The surface this antibody Fv covers on archaeal eL33, a protein of the large ribosomal subunit, is made mostly of β-strands and the loops beside them, with small and hydrophobic residues bordered by lysines. The structures and binding effects described here all come from prediction, and none has been measured.

The target sequence is: MKGAVISIRRGLKRQYPNQAILVIKGVNSFNEACRLIGRKVILTLNSNKRIIGKIIRAHGKKGKVIARFRKPLPGQVIGTKVEIL

The starting Fv is: VH: QVQLVQSGAEVKKPGSSVKVSCKASGGSLSDYHTSWVRQAPGQGLEWMGGILQYVDYTNYAQKFQGRVTITADESSAYMELSSLRSEDTAVYYCATQGPGTNPYILHYWGQGTLVTVSS VL: DIQMTQSPSTLSASVGDRVTITCRASQNIYDNLAWYQQKPGKAPNLLIYKASTLHTGVPSRFSGSGSGTEFTLTISSLQPDDLATYYCQQSINLPTFGQGTKVEVK

Structure prediction before any mutation:
């Protein structure tokens, strides 16, 4: 499944540097997003390095998700393509 | 080094629609977020909405919700604004993010398209 | 919506002067701020993003600083080519711009 990073997750008093908000092609509702919780996510950087993560939560009503990655994300990761397995 | 070339100026009557095009020269828009920004004469910049076609993701500023439709193909983006009013007279710009950057940072800009709405 | 307020609205300075433009956000935007330059009759150009990162090809006399809610664009030595209107823009959410600062030469 095709996806992209649209934001790094930030809370009111916390930064979550290893968590990102994703949009996923064809996923447009909360219920669709919920079905993807637990799926593996692969983020490929411009250097061809791969960062592995997992969908941990639906985000909002329009099919966005939160993914948690094994490493902190660089600040230039926004707009980067991801693959959902 | 993406160059964005927009369609020519248009004169429209109130109540009609306009569709402005934005073509990437020497590249593709499919991997980038493309925004539309307008500027009324003597006024500031106003973001209208944007699209990331790789994932069919669109969003719009609340002010334009329901009147604006943004679409894209591989090399071009399009903005259609309906129910035109004289207040919609402005220069309309397309702009794109840079590689690996925040989609809302507008790295590359088109030349602008003047849309004049006159009764 | 996040409101962006620029100060001053118009600024008059001499060639060689240090020029400072401020931008305030209505809520914490961290470092998600960009600055644009617009010359009359032209499209805007990106100067600075992420509060302090110079865009490629931008002269080193331009610098940005700040975080949270207050940000500054500085031109260390004003040149004739710098006569323009400058806009700040938050990039943390759906974009909003400051009202602009017009820089003129005495």
């Amino acid at each position: 499944m095709k996806g992209a990073v649209i934001s790094i997750r930030r809370g009111l008093k916390r930064q979550y540097p290893n968590q990102a908000i994703l949009v996923i092609k064809g996923v447009n509702s909360f219920n669709e997003a919920c079905r993807l919780i637990g799926r593996k996510v692969i983020l490929t950087l411009n250097s061809n390095k791969r960062i592995i993560g997992k969908i941990i939560r639906a985000h909002g009503k329009k099919g966005k998700v939160i993914a948690r990655f094994r490493k902190p994300l660089p600040g230039q990761v926004i707009g980067t393509k991801v693959e959902i397995l | 080094q993406v160059q964005l070339v927009q369609s020519g100026a248009e004169v429209k009557k109130p109540g009609s629609s306009v569709k402005v095009s934005c073509k990437a020269s020497g590249g593709s828009l499919s991997d980038y977020h493309t925004s539309w920004v307008r500027q009324a004469p003597g006024q500031g910049l106003e973001w209208m909405g944007g699209i990331l076609q790789y994932v069919d993701y669109t969003n719009y500023a609340q002010k334009f919700q329901g009147r604006v439709t943004i679409t894209a193909d591989e090399s071009s983006a399009y903005m259609e604004l309906s129910s035109l009013r004289s207040e919609d007279t402005a220069v309309y710009y397309c702009a794109t993010q840079g590689p690996g950057t925040n989609p809302y940072i507008l790295h590359y800009w088109g030349q602008g398209t003047l849309v004049t709405v006159s009764s | 919506d996040i409101q962006m307020t620029q100060s001053p609205s118009t600024l008059s300075a001499s060639v060689g002067d240090r020029v400072t433009i401020t931008c305030r956000a209505s809520q914490n935007i961290y470092d998600n701020l960009a600055w644009y330059q617009q010359k009359p009759g032209k499209a805007p150009n990106l100067l600075i993003y992420k509060a302090s990162t110079l865009h490629t090809g931008v002269p080193s006399r331009f610098s940005g600083s700040g975080s949270g809610t207050e940000f500054t664009l500085t031109i260390s030595s004003l040149q004739p080519d710098d006569l323009a209107t400058y806009y700040c823009q938050q990039s943390i959410n759906l974009p909003t711009f400051g009202q602009g600062t017009k820089v003129e030469v005495k």

Heavy- and light-chain residues carry the prefixes H: and L:, and unprefixed residues belong to the target. Numbering runs sequentially along each chain and follows no antibody scheme. At the outset, CDR-H2 lies across the strands from K2 to I6 and from V23 to K25, H:D31 forms a salt bridge with K81, and CDR-H3 reaches I78. Each variant is built on the working design, the best so far, and compared with it.

The first variant combines H:Y54→R, H:Y57→K and H:P103→F. H:Y54 rests against K2 and K81, H:Y57 against I6, V23 and K64, and H:P103 against I78. Put simply, the set is predicted to loosen binding. H:F103 spreads over I6, I78 and G79, and both basic residues find backbone hydrogen bonds, but H:R54 puts positive charge beside K81 and H:K57 gives up I6 and K64. Repulsion and lost packing probably outweigh the gains.

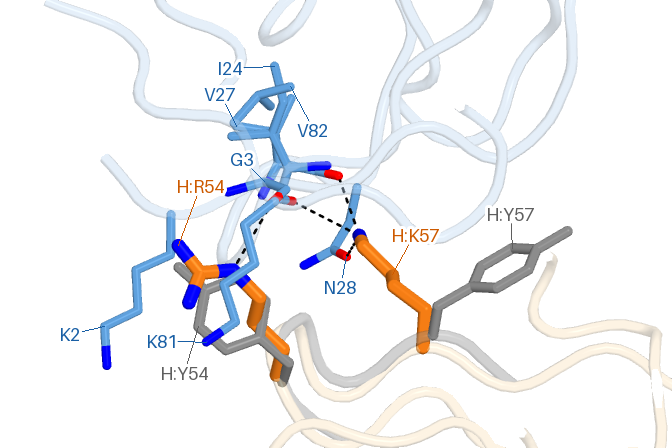
H:Y54→R and H:Y57→K near K2, G3, I24, V27, N28 and K81, with old side chains in gray, new ones in orange and target residues in blue. In every panel, a dashed line is a polar contact in that particular model; a bond that most other predictions lack is treated as absent in the text.

H:Y54→H and H:Y57→G alter the same two tyrosines, alongside L:Y30→S at a residue that only grazes R10 and Q15. This variant falls far below the working design in predicted binding. No reliable bound arrangement emerges, so there are no new contacts to read, though shrinking three aromatic residues at once plausibly removes too much surface.

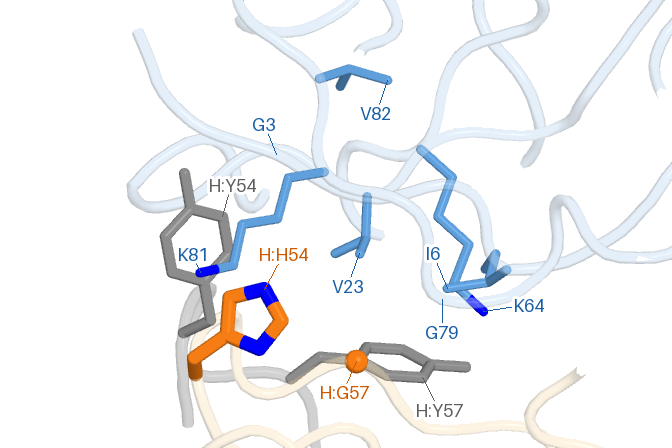
H:Y54→H and H:Y57→G, shown with G3, I6, V23, K64 and K81.

H:Y54→E puts an acid where the ring meets K2 and K81, and H:N102→I replaces a residue that just brushes I78. If both are applied, binding is expected to drop sharply, and the Fv cannot be placed with confidence. Glutamate looks a natural partner for lysines, but it may be a poor substitute for a ring lying along their aliphatic stems. The isoleucine could also be responsible.

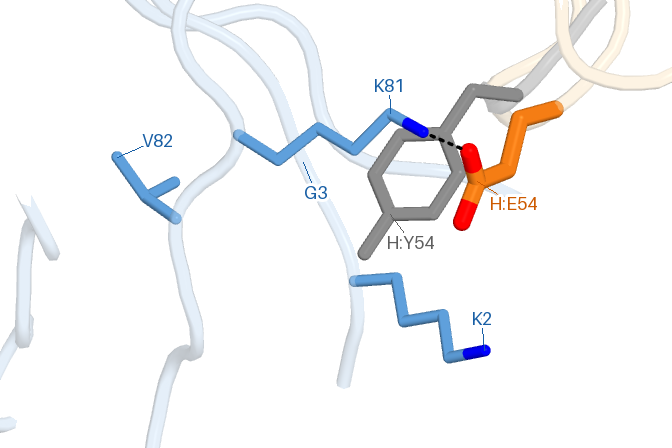
H:Y54→E with K2, G3, K81 and V82.

Next, H:P103→F, at the proline on I78, is paired with L:N32→Q, at an asparagine in marginal contact with R10. Following these replacements, predicted binding is enhanced, and the variant becomes the working design. H:F103 covers I6, I78 and G79 and makes a main-chain hydrogen bond with I78, while L:Q32 reaches G75 and H:N102 settles against I78. Replacing proline frees a backbone NH and allows a larger hydrophobic side chain, both of which probably help, although the glutamine may share the credit.

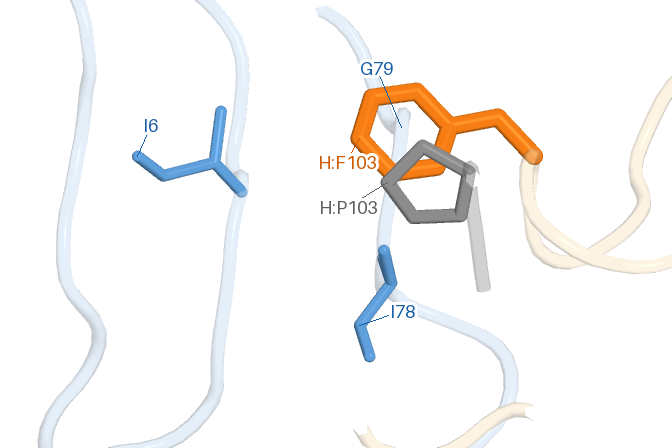
H:P103→F with I6, I78 and G79.

H:D31→N neutralizes the salt-bridge partner of K81, H:Y54→W enlarges the ring on K2 and K81, and H:Y57→L replaces the ring now lying on I6 and V23. Together they make the Fv hold on much less tightly in the prediction, with no dependable docking. The lost charge or the altered shape of either tyrosine site could be the cause.

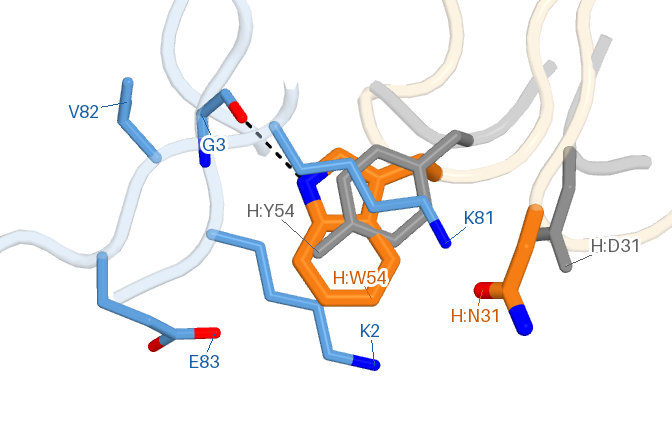
H:Y54→W and H:D31→N beside K2, G3, K81 and E83.

H:D56→G removes an aspartate that by now hardly contacts K25, and H:Y57→T shortens its neighbor on I6 and V23. In computed binding, the pair underperforms the working design by a wide margin. The complex is too uncertain to interpret, but threonine is probably too short to cover that hydrophobic patch, and glycine may loosen the loop.

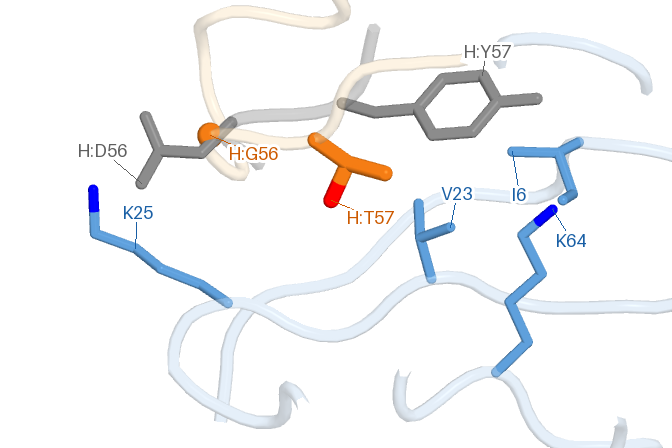
H:Y57→T and H:D56→G with I6, V23, K25 and K64.

The next variant carries H:L52→I, H:Y54→A and L:S91→H. The leucine skims A4, the tyrosine lies on K2 and K81, and the serine skims I78. With all three, binding is expected to go down steeply. H:I52 packs against A4 and H:H33 engages G79, but H:A54 loses K2 and L:H91 finds no lasting partner. The packing of H:D31 on K81 and of H:F103 on I6 also goes. Removing the ring at H:54 is the likeliest cause, though it is not isolated here.

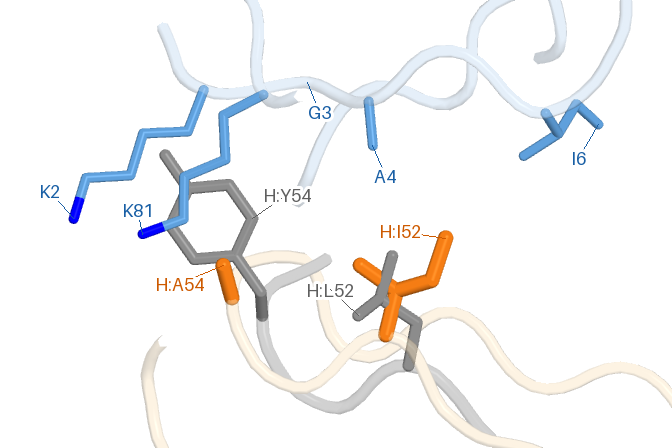
H:Y54→A and H:L52→I with K2, G3, A4, I6 and K81.

H:L52→Y changes only that leucine at the edge of A4. After this replacement, modelled binding is stronger, and the tyrosine joins the working design. H:Y52 lies over A4 and G79 and hydrogen-bonds to the G79 backbone, while H:D31 stops packing against K81. Alanine and glycine leave room for a ring and keep the main chain accessible, which probably explains why a long aromatic with a polar tip suits this spot.

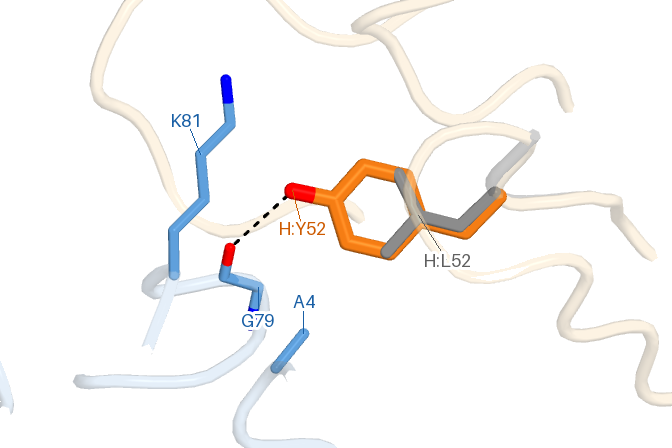
H:L52→Y with A4, G79 and K81.

H:N102→R, H:Y104→V and L:I92→Q change residues that sit, respectively, on Q76 and I78, on I78, and on R10. The predicted result is a looser hold on the target. H:R102 keeps only I78, neither H:V104 nor L:Q92 maintains a contact, and the main-chain bond between H:F103 and I78 disappears. The loss seems to come from thinner packing around I78 and R10.

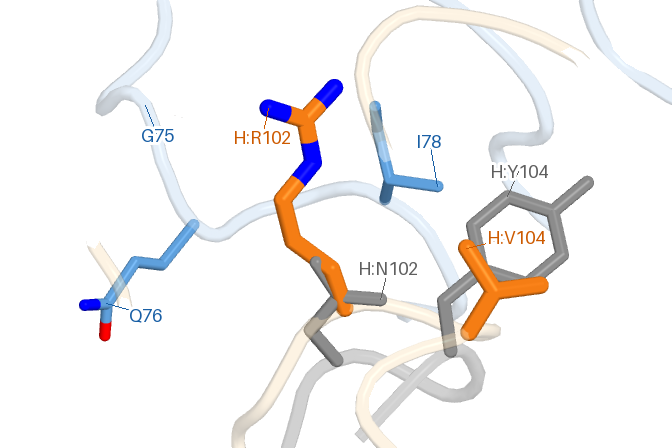
H:N102→R and H:Y104→V with G75, Q76 and I78.

H:D31→E lengthens an aspartate now only just in reach of K81. With it come H:Y52→W, at the ring on A4 and G79, and H:Y54→M, at the ring on K2 and K81. This set ranks far behind the working design in predicted binding and yields no trustworthy complex. Tryptophan lacks the hydroxyl that presumably bonds to G79, and methionine lacks a flat face, but their effects cannot be separated.

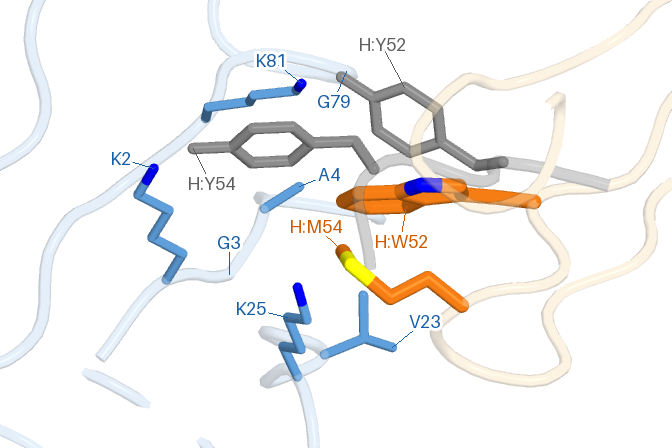
H:Y52→W and H:Y54→M with K2, G3, A4, G79 and K81.

L:I92→P replaces the isoleucine that leans on R10. If this change is made, binding is expected to stay about level, so the working design keeps its isoleucine. The proline makes only glancing contact with R10 and I78, suggesting that close packing at this position contributes little.

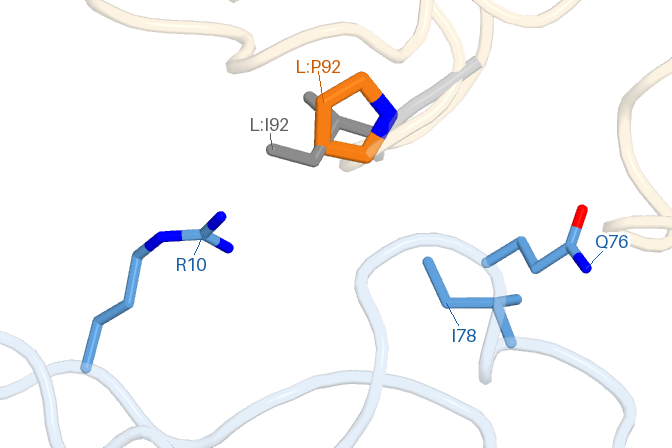
L:I92→P with R10, Q76 and I78.

H:Y54→K, on its own, swaps the ring on K2 and K81 for a lysine. Following the swap, predicted binding is greatly reduced. The lysine loses both packing contacts and brings like charge close to K81, and H:Y52 lets go of G79. Repulsion may contribute, but neutral and acidic residues here also appear only in poorer variants, so the common factor is more likely the loss of tyrosine's particular fit.

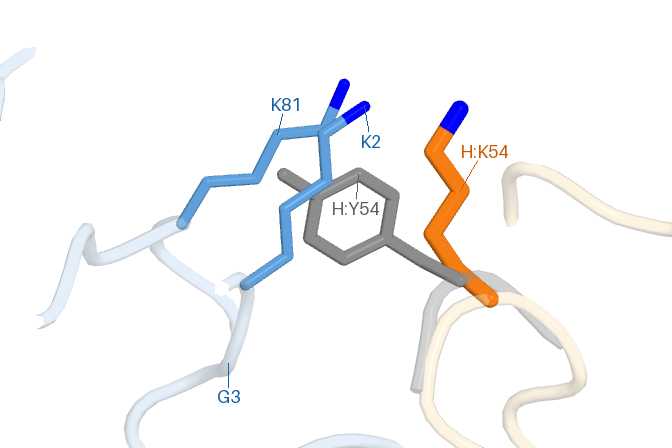
H:Y54→K with K2, G3 and K81.

H:V55→A trims a valine nestled among G3, A4, V23 and K25. Put simply, the Fv is predicted to stick less tightly. Alanine touches only G3, and new packing of H:D56 against K25 does not make up the difference. The two missing methyl groups probably fill a shallow hydrophobic hollow between the strands.

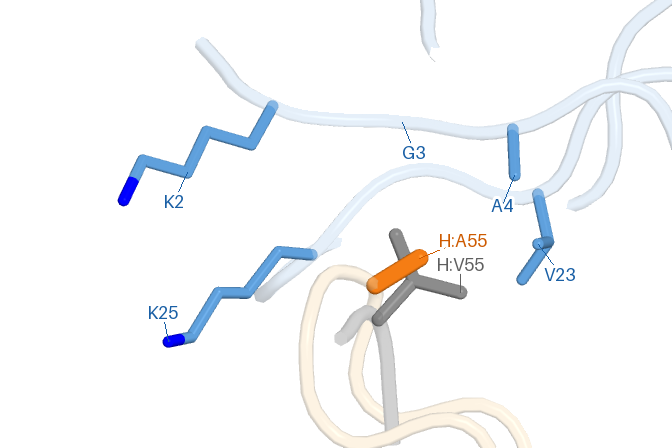
H:V55→A with G3, A4, V23 and K25.

H:Y57→I, H:N102→W and L:Y30→L come together. H:Y57 covers I6 and V23, H:N102 meets Q76 and I78, and L:Y30 now packs against Q15 and hydrogen-bonds to it. The variant is computed to bind far worse than the working design, and its position on the target is unresolved. The lost ring at H:57, crowding by tryptophan and the lost bond to Q15 are all possible reasons.

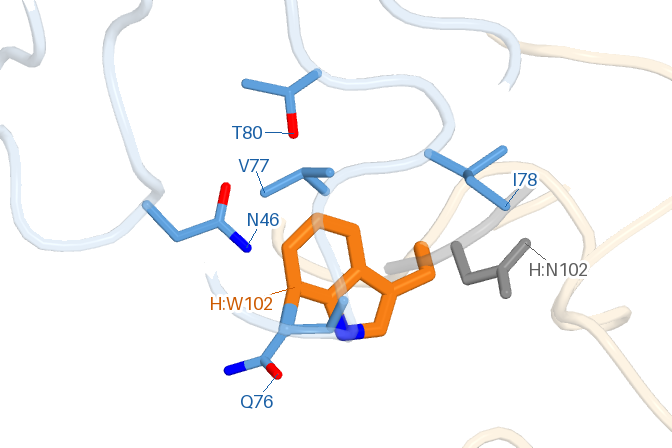
H:N102→W with N46, Q76, V77, I78 and T80.

H:T101→L changes a threonine at the fringe of I78, while H:N102→Q and L:Y30→H revisit the residues on Q76 and I78 and on Q15. With these applied, expected binding stays roughly flat, and none is carried forward. H:Q102 and L:H30 reproduce the old contacts, H:L101 only brushes Q76, and H:Y52 loses its packing on G79. Preserving the amide and the hydrogen-bonding ring probably accounts for the tolerance.

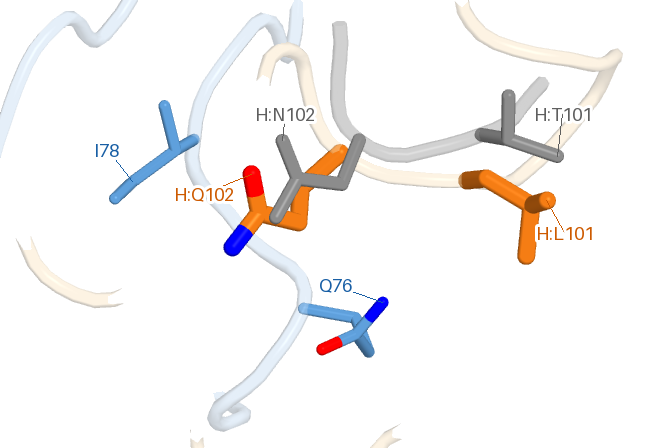
H:N102→Q and H:T101→L with Q76 and I78.

H:S30→Y and H:L106→M alter residues with no persistent target contact, and H:F103→M replaces the ring that covers I6, I78 and G79. Following these replacements, predicted binding is enhanced, and all three enter the working design. H:Y30 hydrogen-bonds to K2 and K25, H:M103 keeps the packing and the main-chain bond to I78, and H:M106 stays clear of the target. Hydrogen bonds also appear from H:N102 to the G75 backbone and from L:Q27 to R10. The tyrosine's reach to two lysines is an appealing explanation, but no single replacement can be credited.

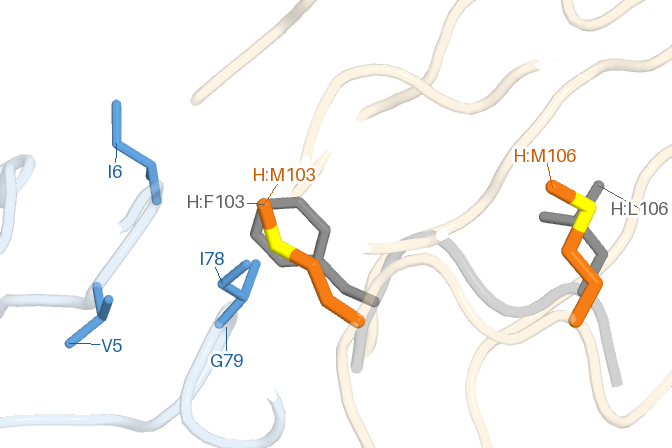
H:F103→M and H:L106→M with V5, I6, I78 and G79.

This design is the best of the run, with a confidently modelled interface and predicted binding far better than at the start. Overall it carries H:S30→Y, H:L52→Y, H:P103→M, H:L106→M and L:N32→Q.

Its sequence is: VH: QVQLVQSGAEVKKPGSSVKVSCKASGGSLYDYHTSWVRQAPGQGLEWMGGIYQYVDYTNYAQKFQGRVTITADESSAYMELSSLRSEDTAVYYCATQGPGTNMYIMHYWGQGTLVTVSS VL: DIQMTQSPSTLSASVGDRVTITCRASQNIYDQLAWYQQKPGKAPNLLIYKASTLHTGVPSRFSGSGSGTEFTLTISSLQPDDLATYYCQQSINLPTFGQGTKVEVK

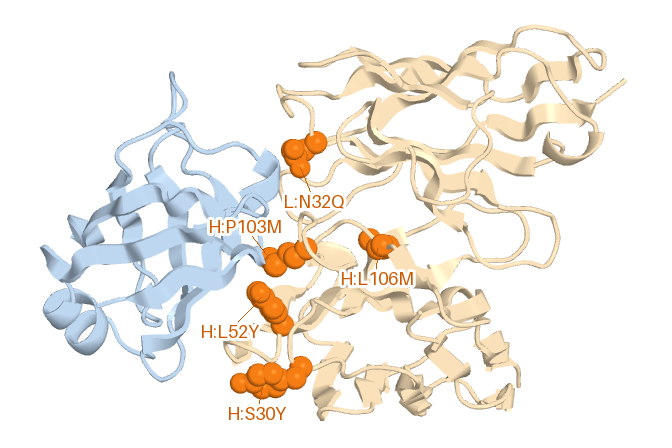
The whole final complex, with the target in pale blue, the binder in pale orange and side chains that differ from the start as orange spheres.

On this target, the predictions favor aromatic and hydrophobic cover of the strands, secured by hydrogen bonds to exposed backbone. The clearest evidence comes from single replacements, which support tyrosine at H:52 over A4 and G79, tyrosine at H:54 against K2 and K81, and valine at H:55 against G3, A4 and V23. Tyrosine at H:57 on I6 and V23 also looks worth keeping, although it is never changed alone. At H:103, the better designs have phenylalanine or methionine, covering I6, I78 and G79 with the main chain bonded to I78, and flanked by an amide at H:102 and tyrosine at H:104.

Around the rim, the favored designs offer polar partners: H:D31 for K81, H:Y30 for K2 and K25, and tyrosine or histidine at L:30 for Q15. The predictions argue against placing positive charge beside K81, shrinking the side chains that cover the strands, and giving up the tyrosine at H:54, even for an acid that seems to complement the lysines.